Interviewer: What chemical problem does this site on the betaproteobacterial acyltransferase pose for a binder?

Designer: It mixes nonpolar side chains, a few charges and exposed backbone, spread over helices, a strand and the tail of the chain. A binder has to cover the greasy parts while making up for the water it strips from the polar ones. All the structures and binding effects discussed here are computed predictions, and none is measured.

Interviewer: The target sequence is: MPEPVTRSFDTWSDYRSALLEMLGQAQSTLLLADPDLRETGFESSAGVEALTALLQRSAQPLAIRILLKDAAYLEQHCPRLLGLLARFSQRMVVRVASDVRAVPDAPFAIADGKDLVIRFHHERARGKHCTDDPQSTSVHVAQFETLWTSGETGPNGVQLGL

The starting design, an 88-residue minibinder, is: SVERLFAQVPDDGLPINRALLSMGKILEALERTEPRRAERIGRRAIRIGRSGDGRRLVREIRRVARRIRDPQKRLRMFIVAHLLEMAL

Co-folded model of the target and the binder:
Amino acid sequence: MPEPVTRSFDTWSDYRSALLEMLGQAQSTLLLADPDLRETGFESSAGVEALTALLQRSAQPLAIRILLKDAAYLEQHCPRLLGLLARFSQRMVVRVASDVRAVPDAPFAIADGKDLVIRFHHERARGKHCTDDPQSTSVHVAQFETLWTSGETGPNGVQLGL
Amino acid sequence: SVERLFAQVPDDGLPINRALLSMGKILEALERTEPRRAERIGRRAIRIGRSGDGRRLVREIRRVARRIRDPQKRLRMFIVAHLLEMAL
Repeated sequence: MPEPVTRSFDTWSDYRSALLEMLGQAQSTLLLADPDLRETGFESSAGVEALTALLQRSAQPLAIRILLKDAAYLEQHCPRLLGLLARFSQRMVVRVASDVRAVPDAPFAIADGKDLVIRFHHERARGKHCTDDPQSTSVHVAQFETLWTSGETGPNGVQLGL
Repeated sequence: SVERLFAQVPDDGLPINRALLSMGKILEALERTEPRRAERIGRRAIRIGRSGDGRRLVREIRRVARRIRDPQKRLRMFIVAHLLEMAL
């Protein structure tokens, strides 16, 4: 039984490196709660390759779930991620919160229910990378699951406007 | 209806037709609240697709996507446009 390991980081480069490291070791699932995907590095060649590799090795029918406050950056600046979402539409899902306050102020990513990368504030790079800590990580899993379902409108679906 | 309108689009795997069919599924949701707009948008998109001008269809799908207020359906529509653009 591996011991939990926690490492701090405080630069954007180290944040992106922690995410890539966690993705490279993930076998089954990734959960991400993030305001907008601007800082994760997922659109980089290395990020897309790591996400693709997880999608290809995971046996889970839904391997990657991403909850955003705002999708504008994804829509306008992330052609590689859009391609990945189209290719793996059943296995990788992005949900955009209907209430932007529902997405946490502290962005986080969870791999395999046991590895956590979290920034303490959405405007700052500072955070931690916890490895093999399912008990501590489960708090954030529960938070993600609650938020993932809370943005739904009533049983009649989401209202559209043009 | 949007469903009836898009029934005329072949399900033949060609990129333009796949994009139109995907767009039609999203427009069906719009029809529930704005049926005249959904049908007008669908007719225009099908007309462009029939011309064979795939790049014009990409631009039209993006124009439509920017006007969708629901963030989830807007993202889905941008994905449709991107997938078509990649296939051209």

How does the mutation V64Y fare?

Designer: V64, in the binder's fourth helix, only grazes L162, the target's last residue. The variant ranks about the same as the start, which remains the running best. The tyrosine finds no lasting partner, the binder shifts, and its L30, E34 and I68 stop packing against L162. That packing appears to be worth little.

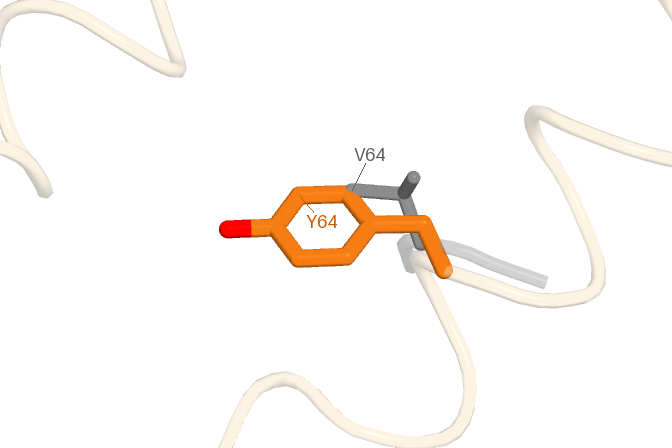
V64Y is shown with the old side chain in gray and the new one in orange; target residues, blue in close-ups, are too distant to be drawn here. Here and below, any dashes link polar atoms that lie close in one sampled model; the description keeps to bonds found in a majority of the models.

Interviewer: What about E34Q?

Designer: E34 sits in a binder loop, where it lies against target L162 and hydrogen-bonds to its backbone. The ranking is essentially unchanged, so the mutation is not kept. In a shifted pose, Q34 bonds to the backbone of target L160 instead. Binder R69 loses its backbone bond with target G161 and meets Q159, while binder L30 and I68 leave L162. The tail seems to accept different arrangements about equally.

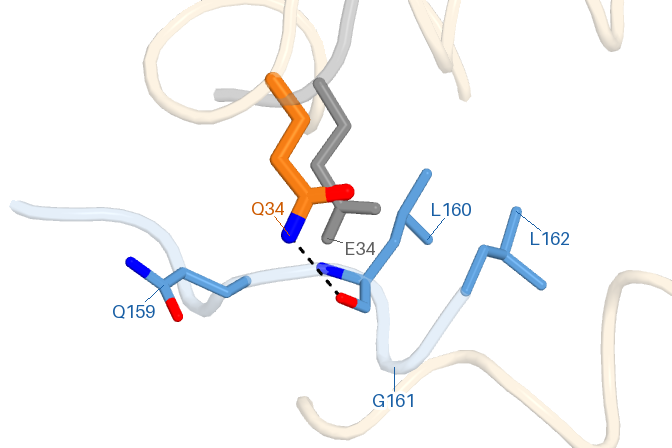
E34Q is shown with target Q159, L160, G161 and L162.

Interviewer: R37K keeps the positive charge. What does it do?

Designer: R37, in the binder's third helix, also touches target L162 and bonds to its backbone. This variant ranks level with the start, so arginine stays. Lysine makes the same contacts, which suggests that either side chain can serve. Binder L30, E34 and I68 again lose their packing on L162 at no evident cost.

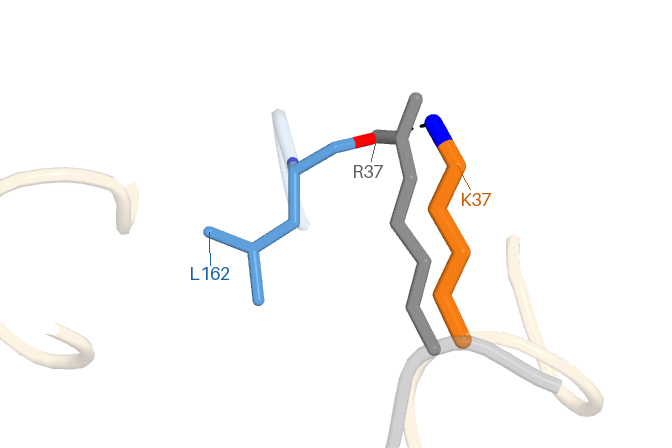
R37K appears beside target L162.

Interviewer: And R76N?

Designer: R76 is in the binder's fifth helix and has no stable contact with the target. The variant ranks better and becomes the running best. N76 just brushes target L160, the pose shifts, and the same packing on L162 drops away. These contacts don't explain the gain, though removing a long, charged side chain may let the helix settle more comfortably.

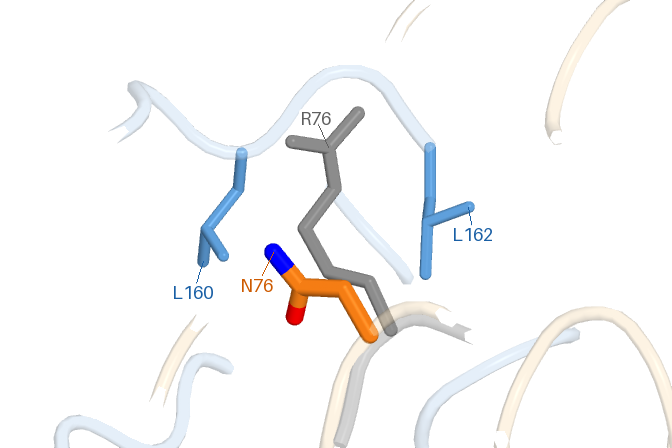
R76N is shown with target L160 and L162.

Interviewer: With N76 in place, what does D70H do?

Designer: D70 is in the binder loop before that helix. It touches target L160 in the starting design but has no regular partner in the running best. Histidine leaves the ranking about where it is and is not adopted. It makes no lasting contact either.

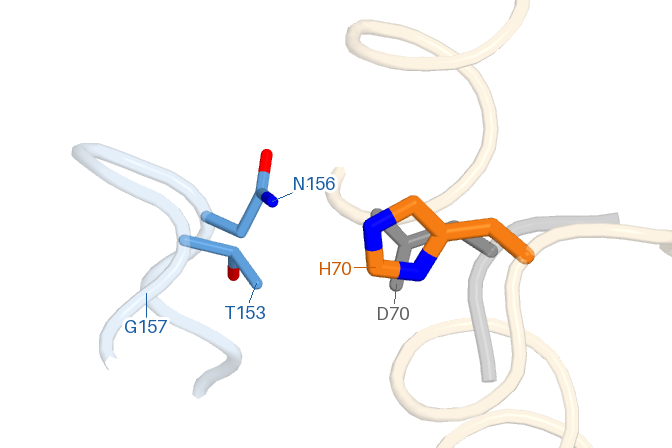
D70H is shown near target T153, N156 and G157.

Interviewer: What happens with F78R?

Designer: F78, on the binder's fifth helix, rests against E75 in a target helix. The variant ranks worse, so phenylalanine stays. R78 still packs on E75 and adds a salt bridge, but binder R74, already a partner of that glutamate, loses its packing there. The arginines may be competing, and a flexible, charged side chain may cover this surface less well than a ring. A new salt bridge need not improve predicted binding.

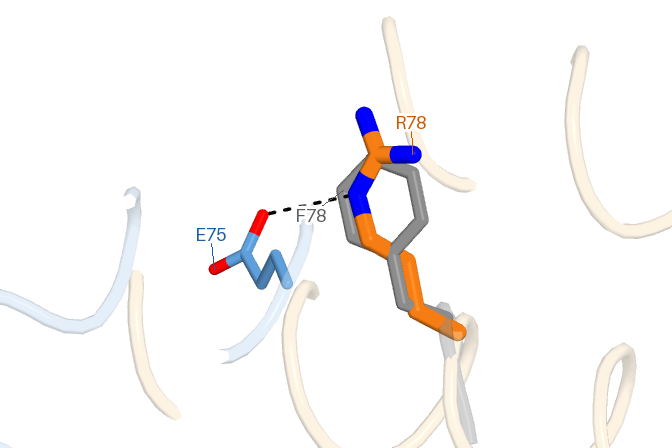
F78R appears with target E75.

Interviewer: Back at position 70, how does D70E compare?

Designer: The binder's aspartate has no persistent target contact, and lengthening it makes no appreciable difference to the rank. D70 is retained. Glutamate, like histidine, engages nothing steadily, so the position seems fairly indifferent to size and charge in this design.

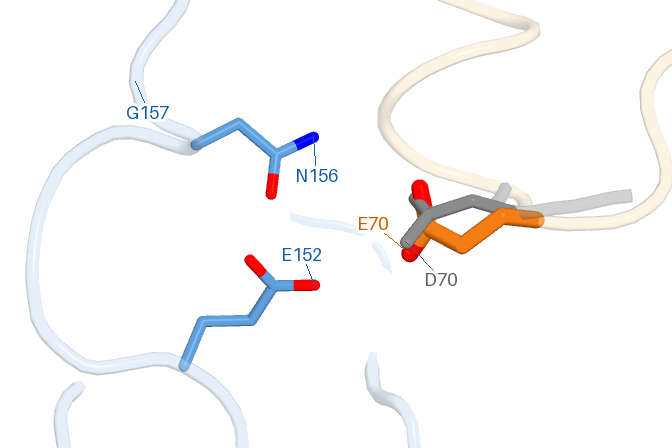
D70E is shown near target E152, N156 and G157.

Interviewer: What about H82E?

Designer: H82, further along the binder's fifth helix, lies against target P79 and L82 and hydrogen-bonds to the P79 backbone. This variant ranks far worse and is set aside. It has no reliable predicted placement, so I can only reason from the old contacts. Histidine can donate a hydrogen bond to a backbone carbonyl. Charged glutamate cannot, and it would also bring its charge up against nonpolar side chains.

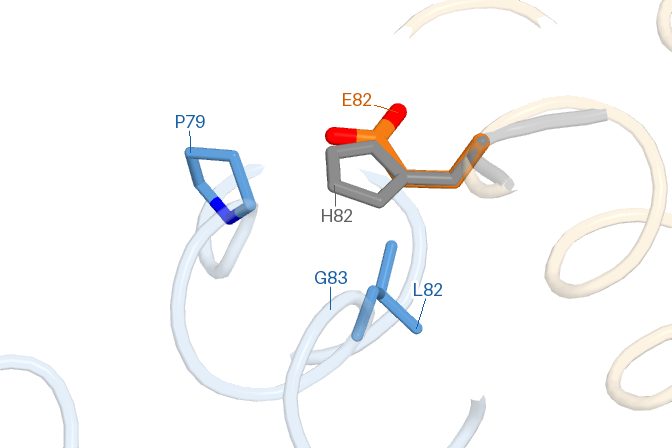
H82E is overlaid on the earlier design's pose, with target P79, L82 and G83.

Interviewer: How does L75F turn out?

Designer: Binder L75, on the same helix, nestles among target A71, L74 and V94, where a helix meets a strand. With phenylalanine the design ranks far worse, and leucine is kept. No convincing complex emerges. Both residues are hydrophobic, so the likely trouble is shape, with a broad, rigid ring in a space that suits a smaller, branched side chain.

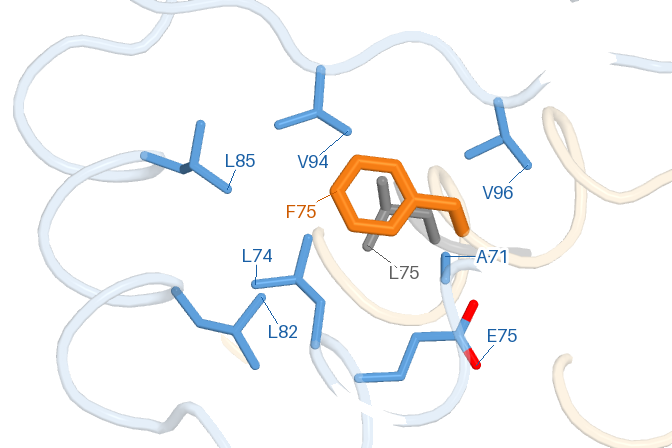
L75F is shown among target A71, L74, E75, L82, L85, V94 and V96.

Interviewer: And phenylalanine a turn earlier, Q72F?

Designer: Binder Q72 hydrogen-bonds to the backbone of V94 and V96 in the target's strand. The mutation ranks far worse, leaving the running best as it is. The binder's position becomes uncertain. A glutamine amide can both donate and accept hydrogen bonds, which suits an exposed strand edge, whereas a phenyl ring would probably cover those backbone groups without satisfying them.

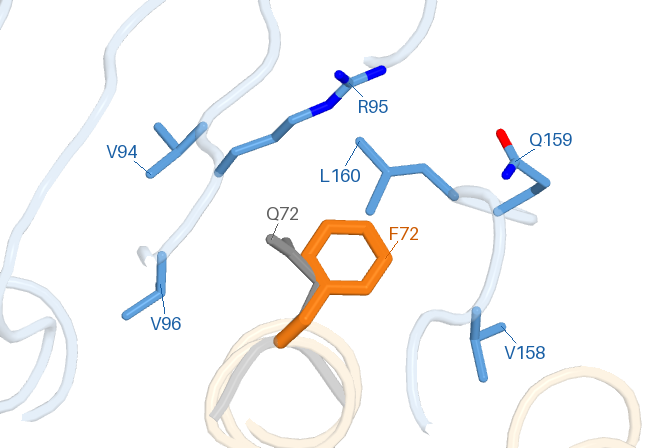
Q72F is overlaid on the earlier design's pose, with target V94, R95, V96, V158, Q159 and L160.

Interviewer: What does K73L do, right next door?

Designer: K73, also in the binder's fifth helix, makes no consistent contact with the target. The variant ranks better, so the running best now carries K73L/R76N. L73 has no steady partner in this variant either, so contacts offer no explanation. Leucine might stabilize the helix, or it might help to remove a positive charge near the helix's amino end, but both are conjecture.

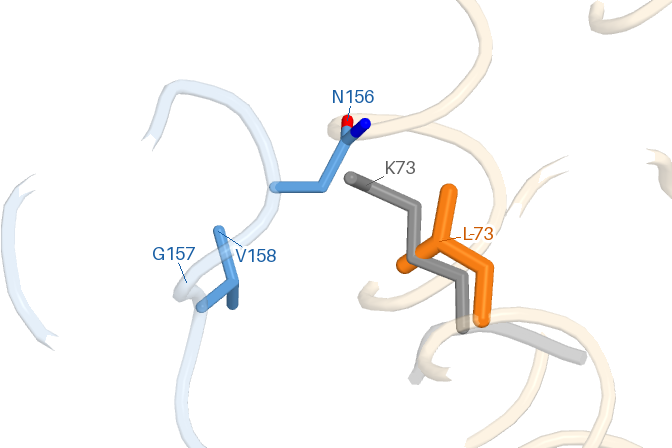
K73L is shown near target N156, G157 and V158.

Interviewer: How does L75N fare on that background?

Designer: It replaces the binder leucine that sits against target A71, L74 and V94. The result ranks far worse and is not carried forward. There is no dependable pose to inspect. Asparagine is close to leucine in size, so polarity is the probable cause: its amide would give up water to face side chains that offer no hydrogen bonds.

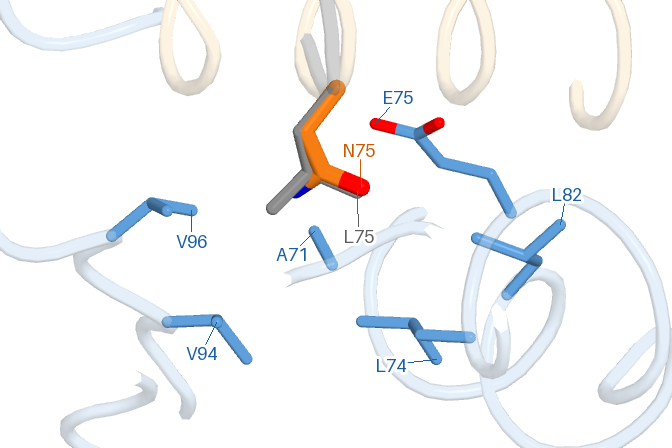
L75N is overlaid on the earlier design's pose, with target A71, L74, E75, L82, V94 and V96.

Interviewer: What about L83K?

Designer: L83, late in the binder's fifth helix, touches A86 on a target helix. Lysine ranks better and joins the running best. It keeps the A86 contact and also reaches target L162, while binder Q72 gains packing against target N156. Lysine's long hydrocarbon stem may bridge the target's helix and tail while its charge stays in water.

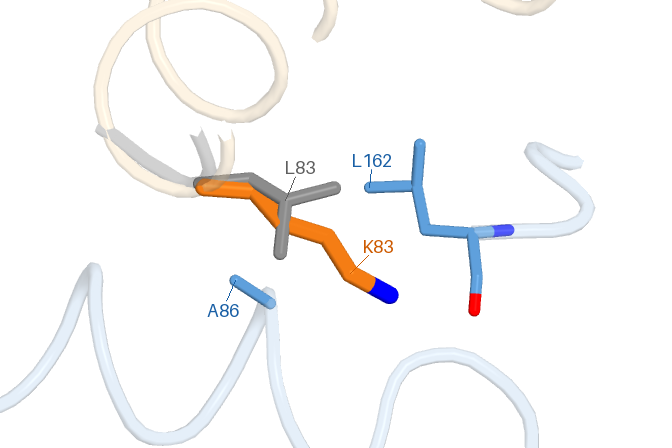
L83K appears with target A86 and L162.

Interviewer: And L75H?

Designer: Binder L75 still fills the space by target A71, L74 and V94. Histidine there ranks far worse, so leucine remains. The prediction settles on no trustworthy arrangement. Histidine is both a rigid ring and polar, and taken with phenylalanine and asparagine it suggests that this spot needs leucine's shape as well as its greasiness.

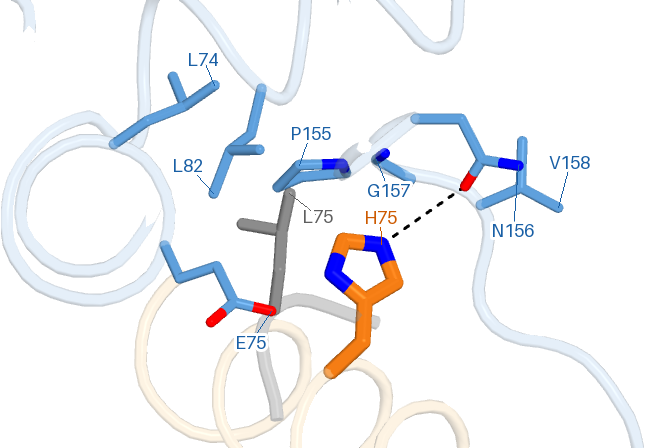
L75H is shown with target L74, E75, L82 and P155 through V158.

Interviewer: What happens with K83Y?

Designer: Binder K83 contacts target A86 and L162. The tyrosine variant ranks better and takes over as the running best. Y83 keeps L162 but gives up A86. On the binder's second helix, R18 and S22 now pack against L162, and S22 bonds to the backbone of target L160. Meanwhile binder D70 loses a hydrogen bond it has by now formed with target N156, and binder M86 leaves target G83. Lysine and tyrosine both reach further than leucine, and the ring may hold the tail where the second helix can meet it.

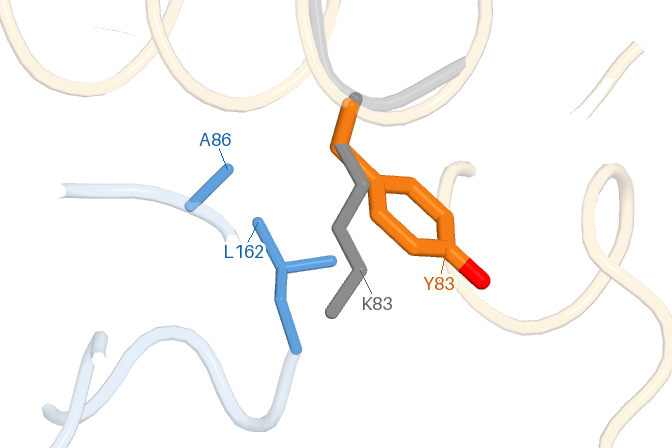
K83Y appears with target A86 and L162.

Interviewer: Which design is best overall?

Designer: The one carrying K73L/R76N/L83Y relative to the start. It ranks far better than the starting design, and its interface is predicted with confidence. Its sequence is: SVERLFAQVPDDGLPINRALLSMGKILEALERTEPRRAERIGRRAIRIGRSGDGRRLVREIRRVARRIRDPQLRLNMFIVAHYLEMAL

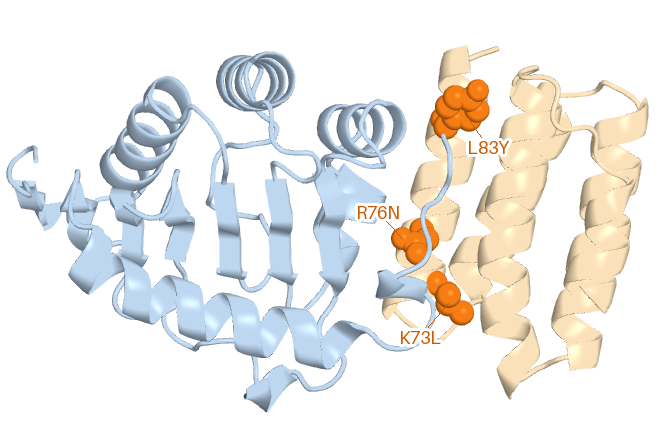
The whole final complex has the target in pale blue and the binder in pale orange, with side chains that differ from the start as orange spheres.

Interviewer: So what does this target want from a binder?

Designer: The predictions favor an interface built on the binder's fifth helix. They want an amide at 72 to bond with the backbone of target V94 and V96, leucine at 75 against target A71, L74 and V94, and histidine at 82 to pack on target P79 and L82 and bond to the backbone. At target E75, they prefer the binder's R74 salt bridge flanked by an aromatic F78. Binder I79 covers target L85, A86 and L160, though no variant tests it.

They also favor leucine at 73, asparagine at 76 and tyrosine at 83, which in the final model meet target P155, L160 and L162 respectively. The binder's second helix lines that same stretch with R18, S22, K25, I26 and A29. The mutations at binder positions 34, 37, 64 and 70 make little difference. For predicted binding, the things to avoid are a ring or a polar group at 75, a nonpolar ring at 72, an acid at 82, and a second arginine at 78.